Side-chain changes in a minibinder for RimM

The target was ribosome maturation factor RimM from Flavobacteriales.

Target sequence: MHLKDQSYIGKIVKLHGYKGGVSLYMDVSNPSAYAHLKSIFIELDGIFTPFFIKSFKLKNKGFVALHFEGVDTEANAKTLIDKKVYIASSELQVVDETRFLGHELIGYKVLDQQKGALGMLVEVLEQKGNPLFVVDHNGSEILLPVFEGLLISIDAPKKEMLINAPEGLVDLYLK

Starting binder: MSELEEIERKLLKVTENLSEIFDVDSEEAIEFVEEEMEEMEDSGDQSEEAIEQAKKDIAKKVLRIFLQQ

Backbone model:
């Protein structure tokens, strides 16, 4: 499984119960949208190892209790603490833009509601205030401010994002 | 309308739209756009390529003005 085919969704933060459960903090806008996942990947020593989900129970504030096949003891579960959790990018759900403002969207095709296909997101420039999306448009760049309302939806299976750019801004970059 | 006048109008419209989005006064950005357009009008290089690059550079700076609060 190639690294670029995975999307970060959170980190295992503590044990849950005595029979191998763990508590995952899901860094996503809607954890309940992932309740039907059959597996996730955990990064262990730089290798993305699949773990098959036996149970998924939504808790409060972005936390999820998970039990995995083959992880049935507290000792085995302890090895997973503090490990980063990923899913196949095709399984990433539509999210609130305030939860997916970072680098996990690099490589997505950017579609504007008014102008259509703009290109590929190649960089996110961190700012003191709002981040900037850098979109590669046929070898040129389009800069888009990230703000509440920019990001409409994400289609992770297609690696596409739909945006509503500020009126007139995209036109400044197109010729 | 001349090409430069049309470009200025588009830049000023975007500036006002960004001002509304970020709830930030547009005066600094408007003054910047007007100054840059005057400089471009006085420039000896008004090729299509130079004008297009200048438009993109101005748009970048306008964004930075609004994003640095």
């Amino acid at each position: 499984m190639h690294l670029k085919d995975q999307s970060y969704i959170g980190k295992i933060v503590k044990l849950h119960g005595y029979k191998g459960g763990v508590s995952l903090y899901m860094d996503v806008s809607n954890p309940s949208a992932y309740a039907h996942l059959k597996s996730i990947f955990i990064e262990l020593d730089g290798i993305f190892t699949p773990f098959f989900i036996k149970s998924f129970k939504l808790k409060n504030k972005g936390f999820v209790a998970l039990h995995f096949e083959g992880v049935d003891t507290e000792a085995n579960a302890k090895t997973l603490i503090d490990k980063k959790v990923y899913i196949a990018s095709s399984e990433l759900q539509v999210v609130d833009e305030t939860r997916f403002l970072g680098h996990e969207l690099i490589g997505y095709k950017v579609l504007d509601q008014q102008k259509g296909a703009l290109g590929m997101l190649v960089e996110v420039l961190e700012q003191k205030g709002n981040p900037l999306f850098v979109v590669d448009h046929n070898g040129s760049e389009i800069l888009l401010p990230v703000f509440e309302g920019l990001l409409i939806s994400i289609d992770a299976p297609k690696k596409e994002m739909l945006i509503n750019a500020p009126e007139g801004l995209v036109d400044l970059y197109l010729k | 309308m001349s090409e430069l006048e049309e470009i200025e109008r588009k830049l000023l419209k975007v500036t006002e739209n960004l001002s509304e989005i970020f709830d930030v006064d547009s005066e600094e950005a408007i003054e910047f756009v007007e100054e840059e357009m005057e400089e471009m009008e006085d420039s000896g290089d008004q090729s299509e390529e130079a004008i297009e690059q200048a438009k993109k550079d101005i748009a970048k700076k306008v964004l930075r003005i609004f994003l640095q609060q």

All structures and binding effects described here were computed, and none was measured.

The first step, K10→E in the binder's first helix, gave a weaker predicted binder than the starting design, which remained the working design. Both side chains only grazed target L172. Elsewhere, binder E52, A59 and L63 lost their packing against target K175, L172 and L169, respectively. The charge reversal may have shifted the fit, though the local contact did not show how.

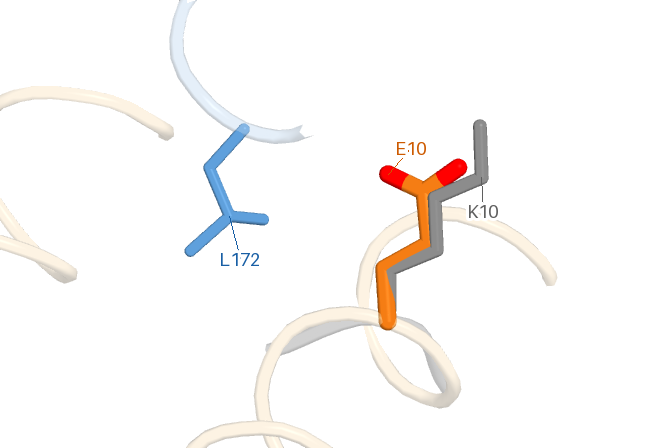
K10→E beside target L172, with the old side chain in gray, the new one in orange and the target in blue. Throughout, dashed lines are the polar contacts of just the one model drawn; the text follows the consensus of the predictions, so the two can differ.

Q68→S, at the end of the third helix, did not appreciably alter predicted affinity and was not kept. Neither side chain held a steady contact with the target, and binder L63 drew away from target L169 at no evident cost.

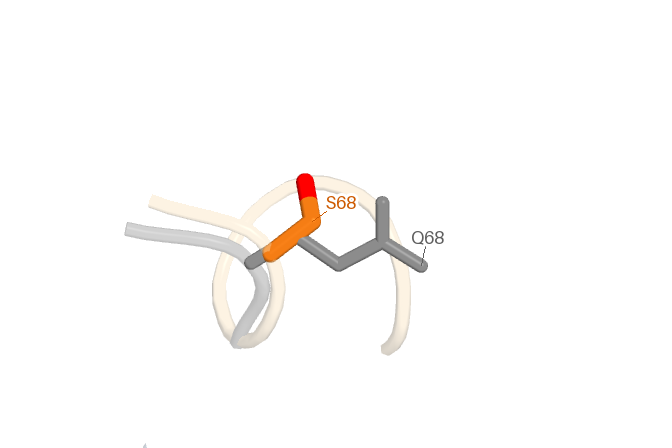
Q68→S, with no target residue near enough to draw.

Under L18→F, in the first helix, predicted binding was far worse. The leucine had rested against target P166, whereas the phenylalanine variant could not be placed reliably on the target. A rigid aromatic ring was probably too bulky for this spot, and leucine stayed.

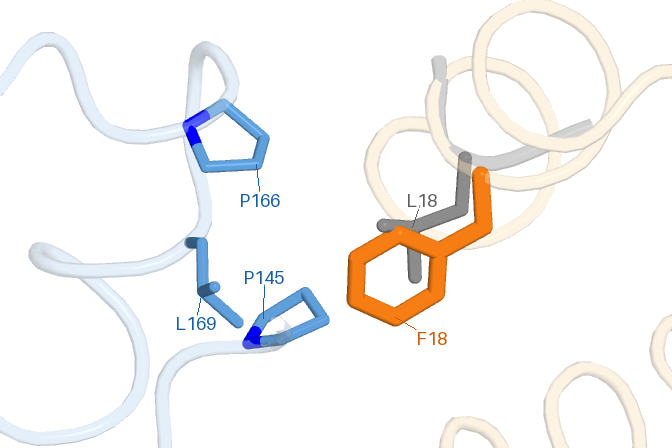
L18→F with target P145, P166 and L169.

Against the working design, F22→S lost heavily on predicted affinity and was dropped. The ring, also on the first helix, had lain against target N130, P145 and F147. With serine, no dependable binding arrangement emerged, suggesting that a small polar group could not replace the nonpolar cover over this patch.

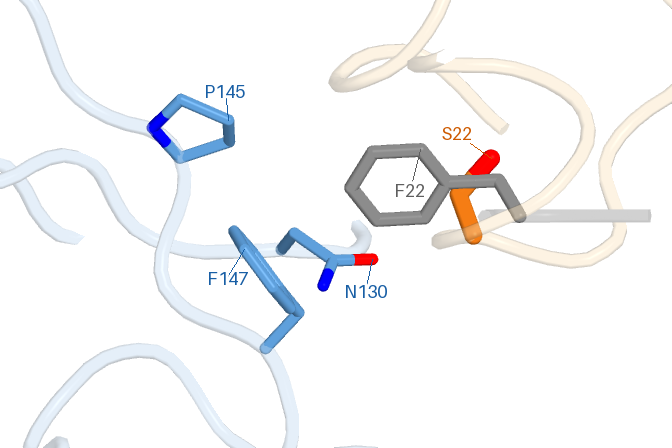
F22→S with target N130, P145 and F147.

L63→A, in the third helix, looked like a better binder in the predictions and became the working design. Leucine had contacted target L143, P145 and L169, while alanine sat against L132 and L143. Binder F22, A59 and R64 gained contacts with target V146, Y173 and L143, respectively, and binder L67 shifted off P145 toward the target loop around G129. Leucine's shape may have kept the helix from settling closely.

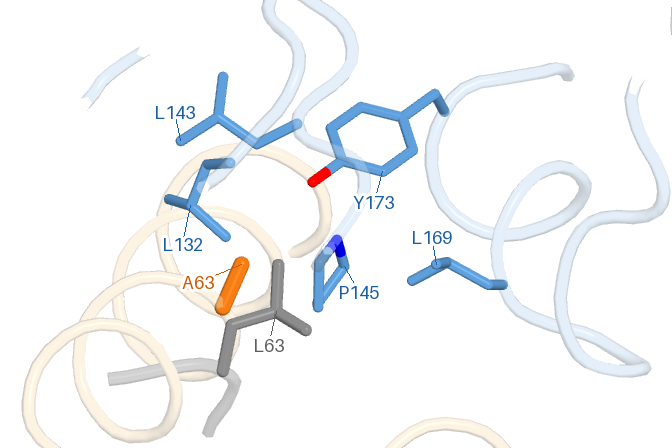
L63→A with target L132, L143, P145, L169 and Y173.

Together, N17→H, Q68→N and Q69→H left predicted affinity about the same and were not adopted. In the first helix, N17 had only brushed target E167, and histidine leaned on P166 instead. The two terminal positions stayed in faint contact around target G129. All three appeared to lie at the rim of the interface.

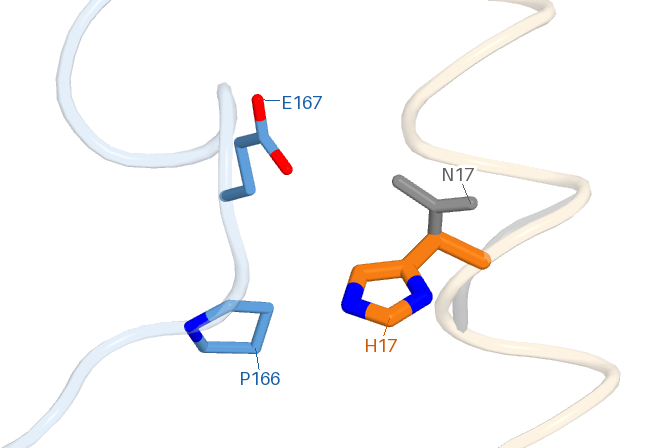
N17→H with target P166 and E167.

Under K10→Q, L18→I and L67→I, predicted binding was much worse, and the set was discarded. Position 10 still only skimmed target L172. Isoleucine at 18 kept target P145 but lost P166. Near the end of the third helix, L67 had contacted target L125, E126, Q127, P131 and L132 and made backbone hydrogen bonds with G129 and N130, but isoleucine retained only L132. Branching close to the backbone may have hindered the loop's approach, although no single change could be blamed.

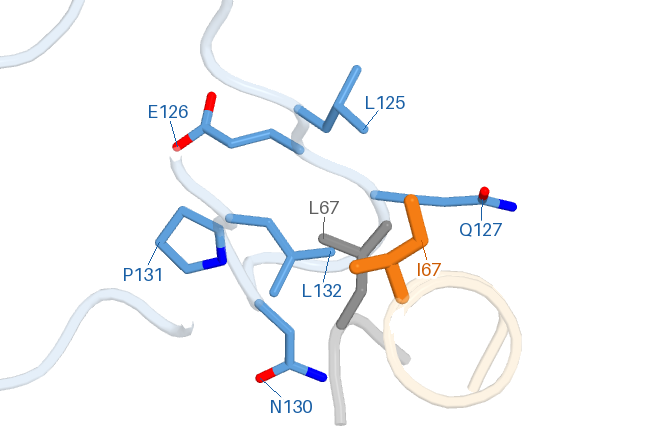
L67→I with target L125, E126, Q127, N130, P131 and L132.

The variant with N17→K, F66→S and L67→M lost to the working design on predicted affinity and was set aside. K17 was barely in reach of target G168. S66 made a backbone hydrogen bond with target N130, which F66 had only grazed. M67 kept target L125, Q127, L132 and the G129 bond, but lost E126, P131 and the N130 bond. The first helix also shifted: binder L18 and F22 gained nonpolar contacts, while L11 left target L172 and V14 left G168 and L169. Those losses may have outweighed the gains.

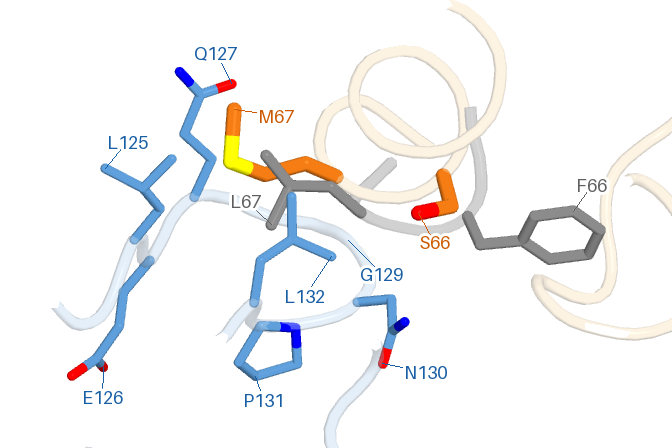
L67→M and F66→S with target L125, E126, Q127 and G129 through L132.

Q69→S, at the binder's tip, looked neither better nor worse in the predictions and was not kept. Both residues had only glancing contact with target G129 and N130. A new backbone hydrogen bond between binder F66 and target N130 brought no evident benefit.

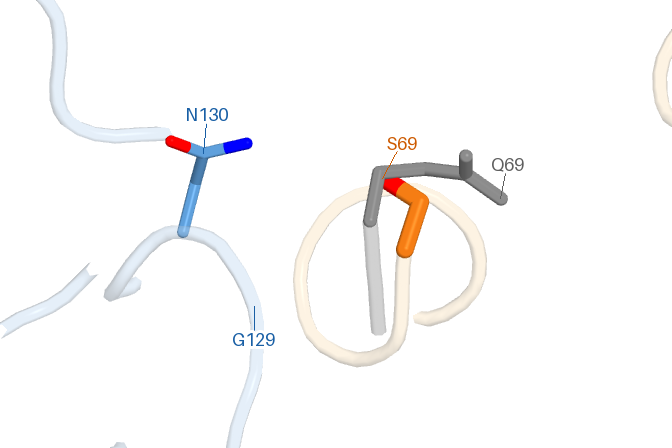
Q69→S with target G129 and N130.

Combining F22→W with E48→Y and E52→R in the third helix sharply decreased predicted affinity, so none went forward. Tryptophan kept target N130 and P145, added L132 and hydrogen-bonded to the V146 backbone, but lost F147. Tyrosine gave up the salt bridge from E48 to target K175, and R52 replaced a negative charge with a positive one beside that lysine. Binder L67 also lost its bond to target N130. Either the larger ring or the less complementary charges could have been responsible.

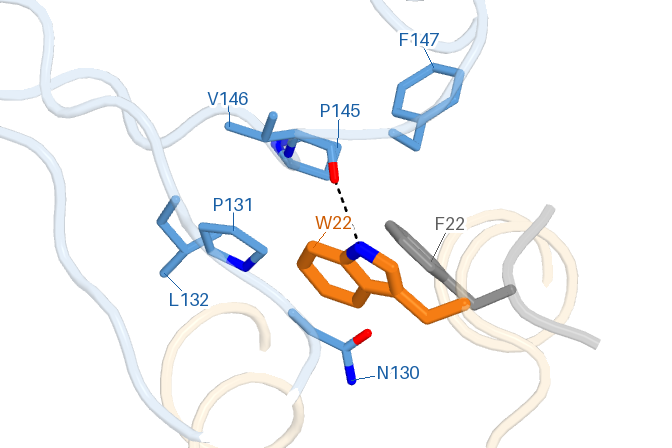
F22→W with target N130, P131, L132, P145, V146 and F147.

Under E52→K, K60→R and Q68→R, all in the third helix, predicted binding was far worse, and the working design stood. K60 had formed a salt bridge with target E141. Arginine kept the packing on target L143 and Y173 but traded that bridge for hydrogen bonds to S140 and the E141 backbone. K52 again put like charges together at target K175, while R68 remained peripheral. The lost bridge and added repulsion were plausible causes that this step could not separate.

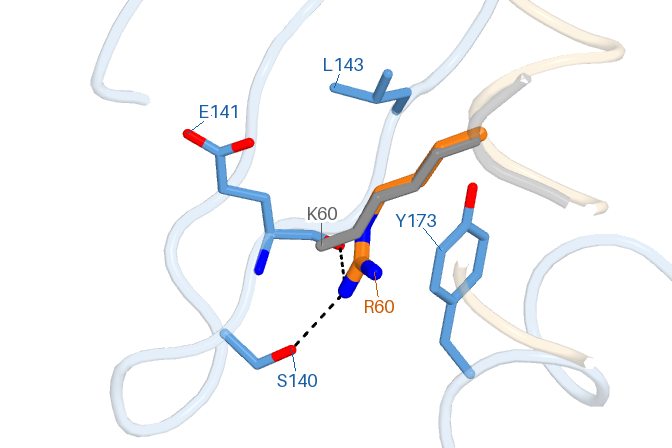
K60→R with target S140, E141, L143 and Y173.

L11→H, in the first helix, tied with the working design on predicted affinity and was not adopted. Histidine lay against target L172 as leucine had, suggesting a partly exposed contact that tolerated some polarity.

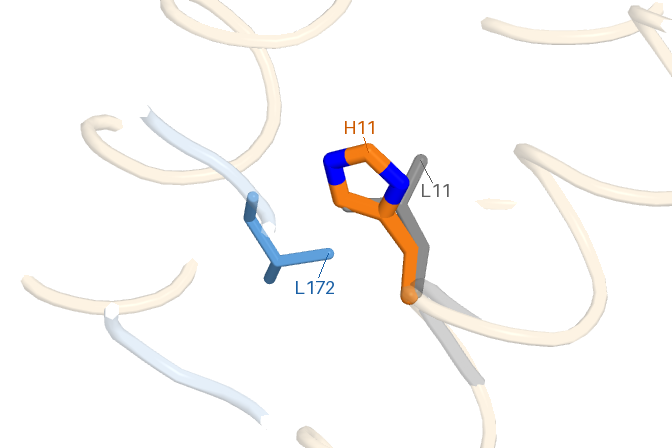
L11→H with target L172.

L11→I likewise looked neither better nor worse in the predictions, and leucine stayed. Isoleucine preserved the contact with target L172, so this position seemed undemanding about shape as well.

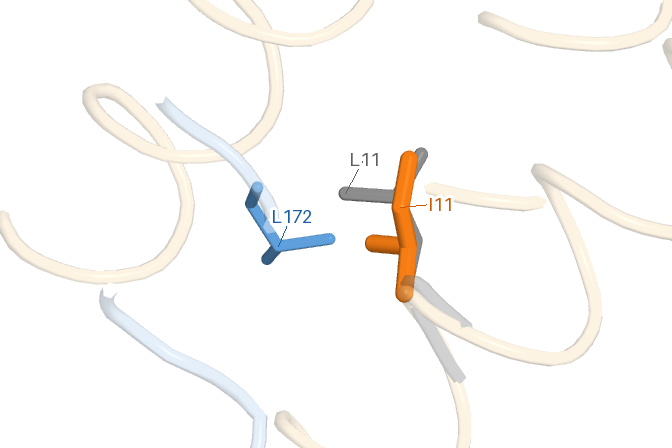
L11→I with target L172.

Together, N17→K, F22→L and L67→A increased predicted affinity, and this variant became the working design. K17 only brushed target P166. L22 kept target N130 and P145 but gave up V146 and F147. A67 covered less of the target than leucine had, nestling against Q127, N130 and L132 and keeping the backbone bond to G129, though not the one to N130. Binder L18 gained target L169, while K60 packed less on E141 and A63 less on L132. Smaller side chains may have eased the fit, but the contacts did not clearly explain the gain or assign it to one change.

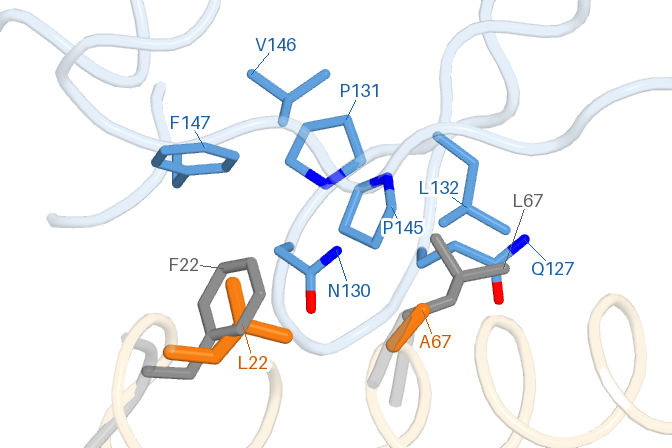
L67→A and F22→L with target Q127, N130, P131, L132, P145, V146 and F147.

Under I21→L, K56→N and A63→Y, predicted binding was far worse, and the set was dropped. In the first helix, I21 had covered target F147 and P166. In the third, K56 had lain along target Y173, and A63 had sat just within reach of L132, L143 and P145. The variant had no reliable placement on the target. Crowding by tyrosine was a reasonable suspect, though the other two changes also altered interface residues.

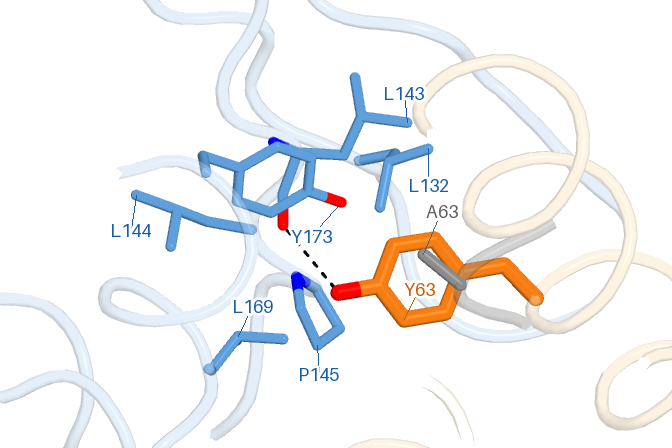
A63→Y with target L132, L143, L144, P145, L169 and Y173.

Against the working design, K55→N, K60→I and A67→G, all in the third helix, lost on predicted affinity and were not kept. The shorter N55 nearly lost touch with target L172. I60 still met target L143 and Y173 but offered no charge to nearby E141. Glycine added a backbone bond with target K128 to the one with G129, but surrendered alanine's packing on Q127, N130 and L132. Binder A63 regained target L132, while R64 left L143. Thinner packing and glycine's tendency to loosen helices may both have contributed.

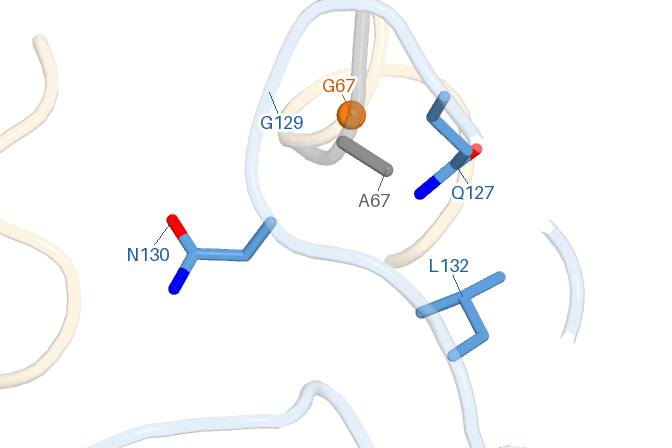
A67→G with target Q127, G129, N130 and L132.

A63→I looked like a better binder in the predictions and became the working design. Where alanine had made only slight contact, isoleucine packed against target L132, L143, P145 and L169. Binder K60 regained packing on target E141 and bonded to its backbone, although L18 lost target P145 and L169, and A59 lost Y173. Since alanine had earlier beaten leucine here, the hollow seemed to reward a particular nonpolar shape more than size alone, with the caveat that positions 17, 22 and 67 had changed in between.

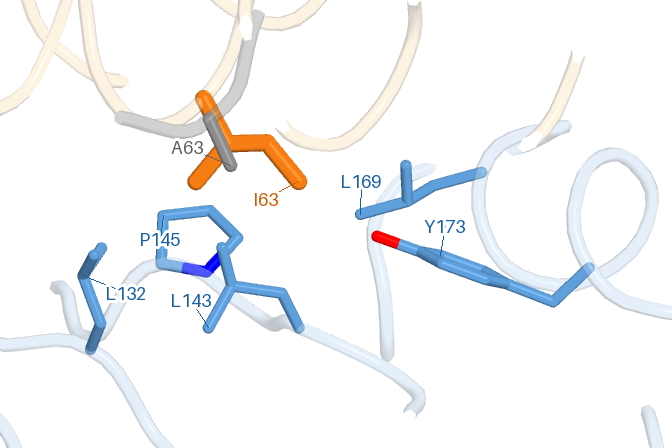
A63→I with target L132, L143, P145, L169 and Y173.

A67→V decreased predicted affinity, and alanine stayed. Valine kept target Q127, L132 and the G129 backbone bond and added packing on N130, but binder I63 lost target L132. The extra branched bulk may have nudged the helix away from its seat.

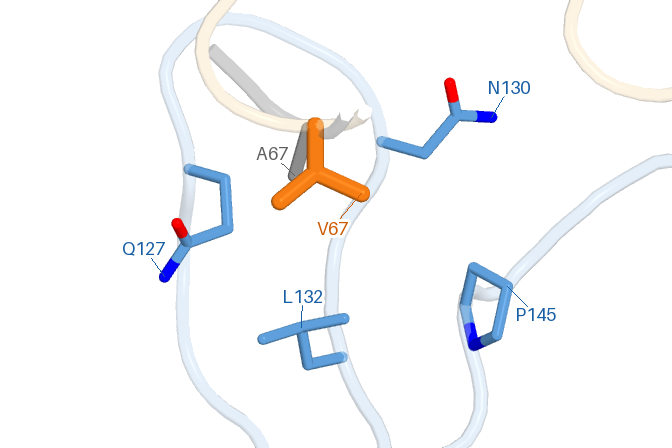
A67→V with target Q127, N130, L132 and P145.

The best design overall carried N17→K, F22→L, L63→I and L67→A. It had a confidently modelled interface and was predicted to bind far better than the start.

Final binder: MSELEEIERKLLKVTEKLSEILDVDSEEAIEFVEEEMEEMEDSGDQSEEAIEQAKKDIAKKVIRIFAQQ

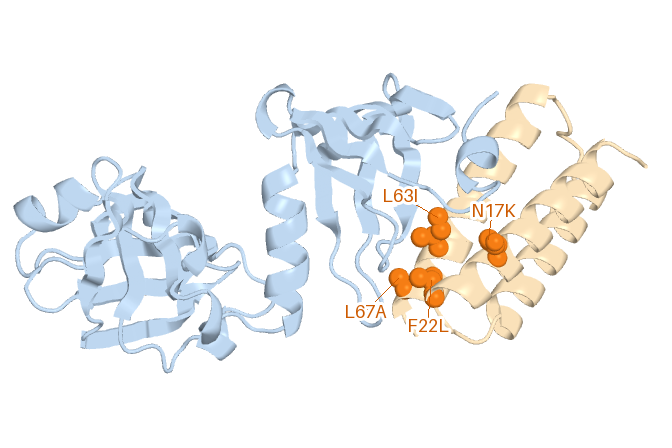
The final complex, with the target in pale blue, the binder in pale orange and side chains that differ from the start as orange spheres.

The predictions favored moderately sized nonpolar side chains over the target's hydrophobic face. Binder position 63 did best with isoleucine against target L132, L143, P145 and L169. On the first helix, they favored leucine at 18 against target P166 and a nonpolar residue at 22, leucine or phenylalanine, over P145 and F147. Binder V14, on target G168, L169 and L172, and I21, on F147 and P166, completed that face, though neither was changed alone. Position 67 favored alanine, with its backbone bonded to target G129.

Around this core, the favored design kept binder K60 paired with target E141, K55 and K56 along target L172 and Y173, and acidic residues at 48 and 52 near target K175, though the evidence came only from combined changes. Binder positions 11, 68 and 69 tolerated the substitutions tried. The predictions argued against glutamate at 10, phenylalanine at 18, serine at 22 and valine at 67 and, less certainly, against tryptophan at 22, tyrosine at 63, glycine at 67 and positive charge at 52.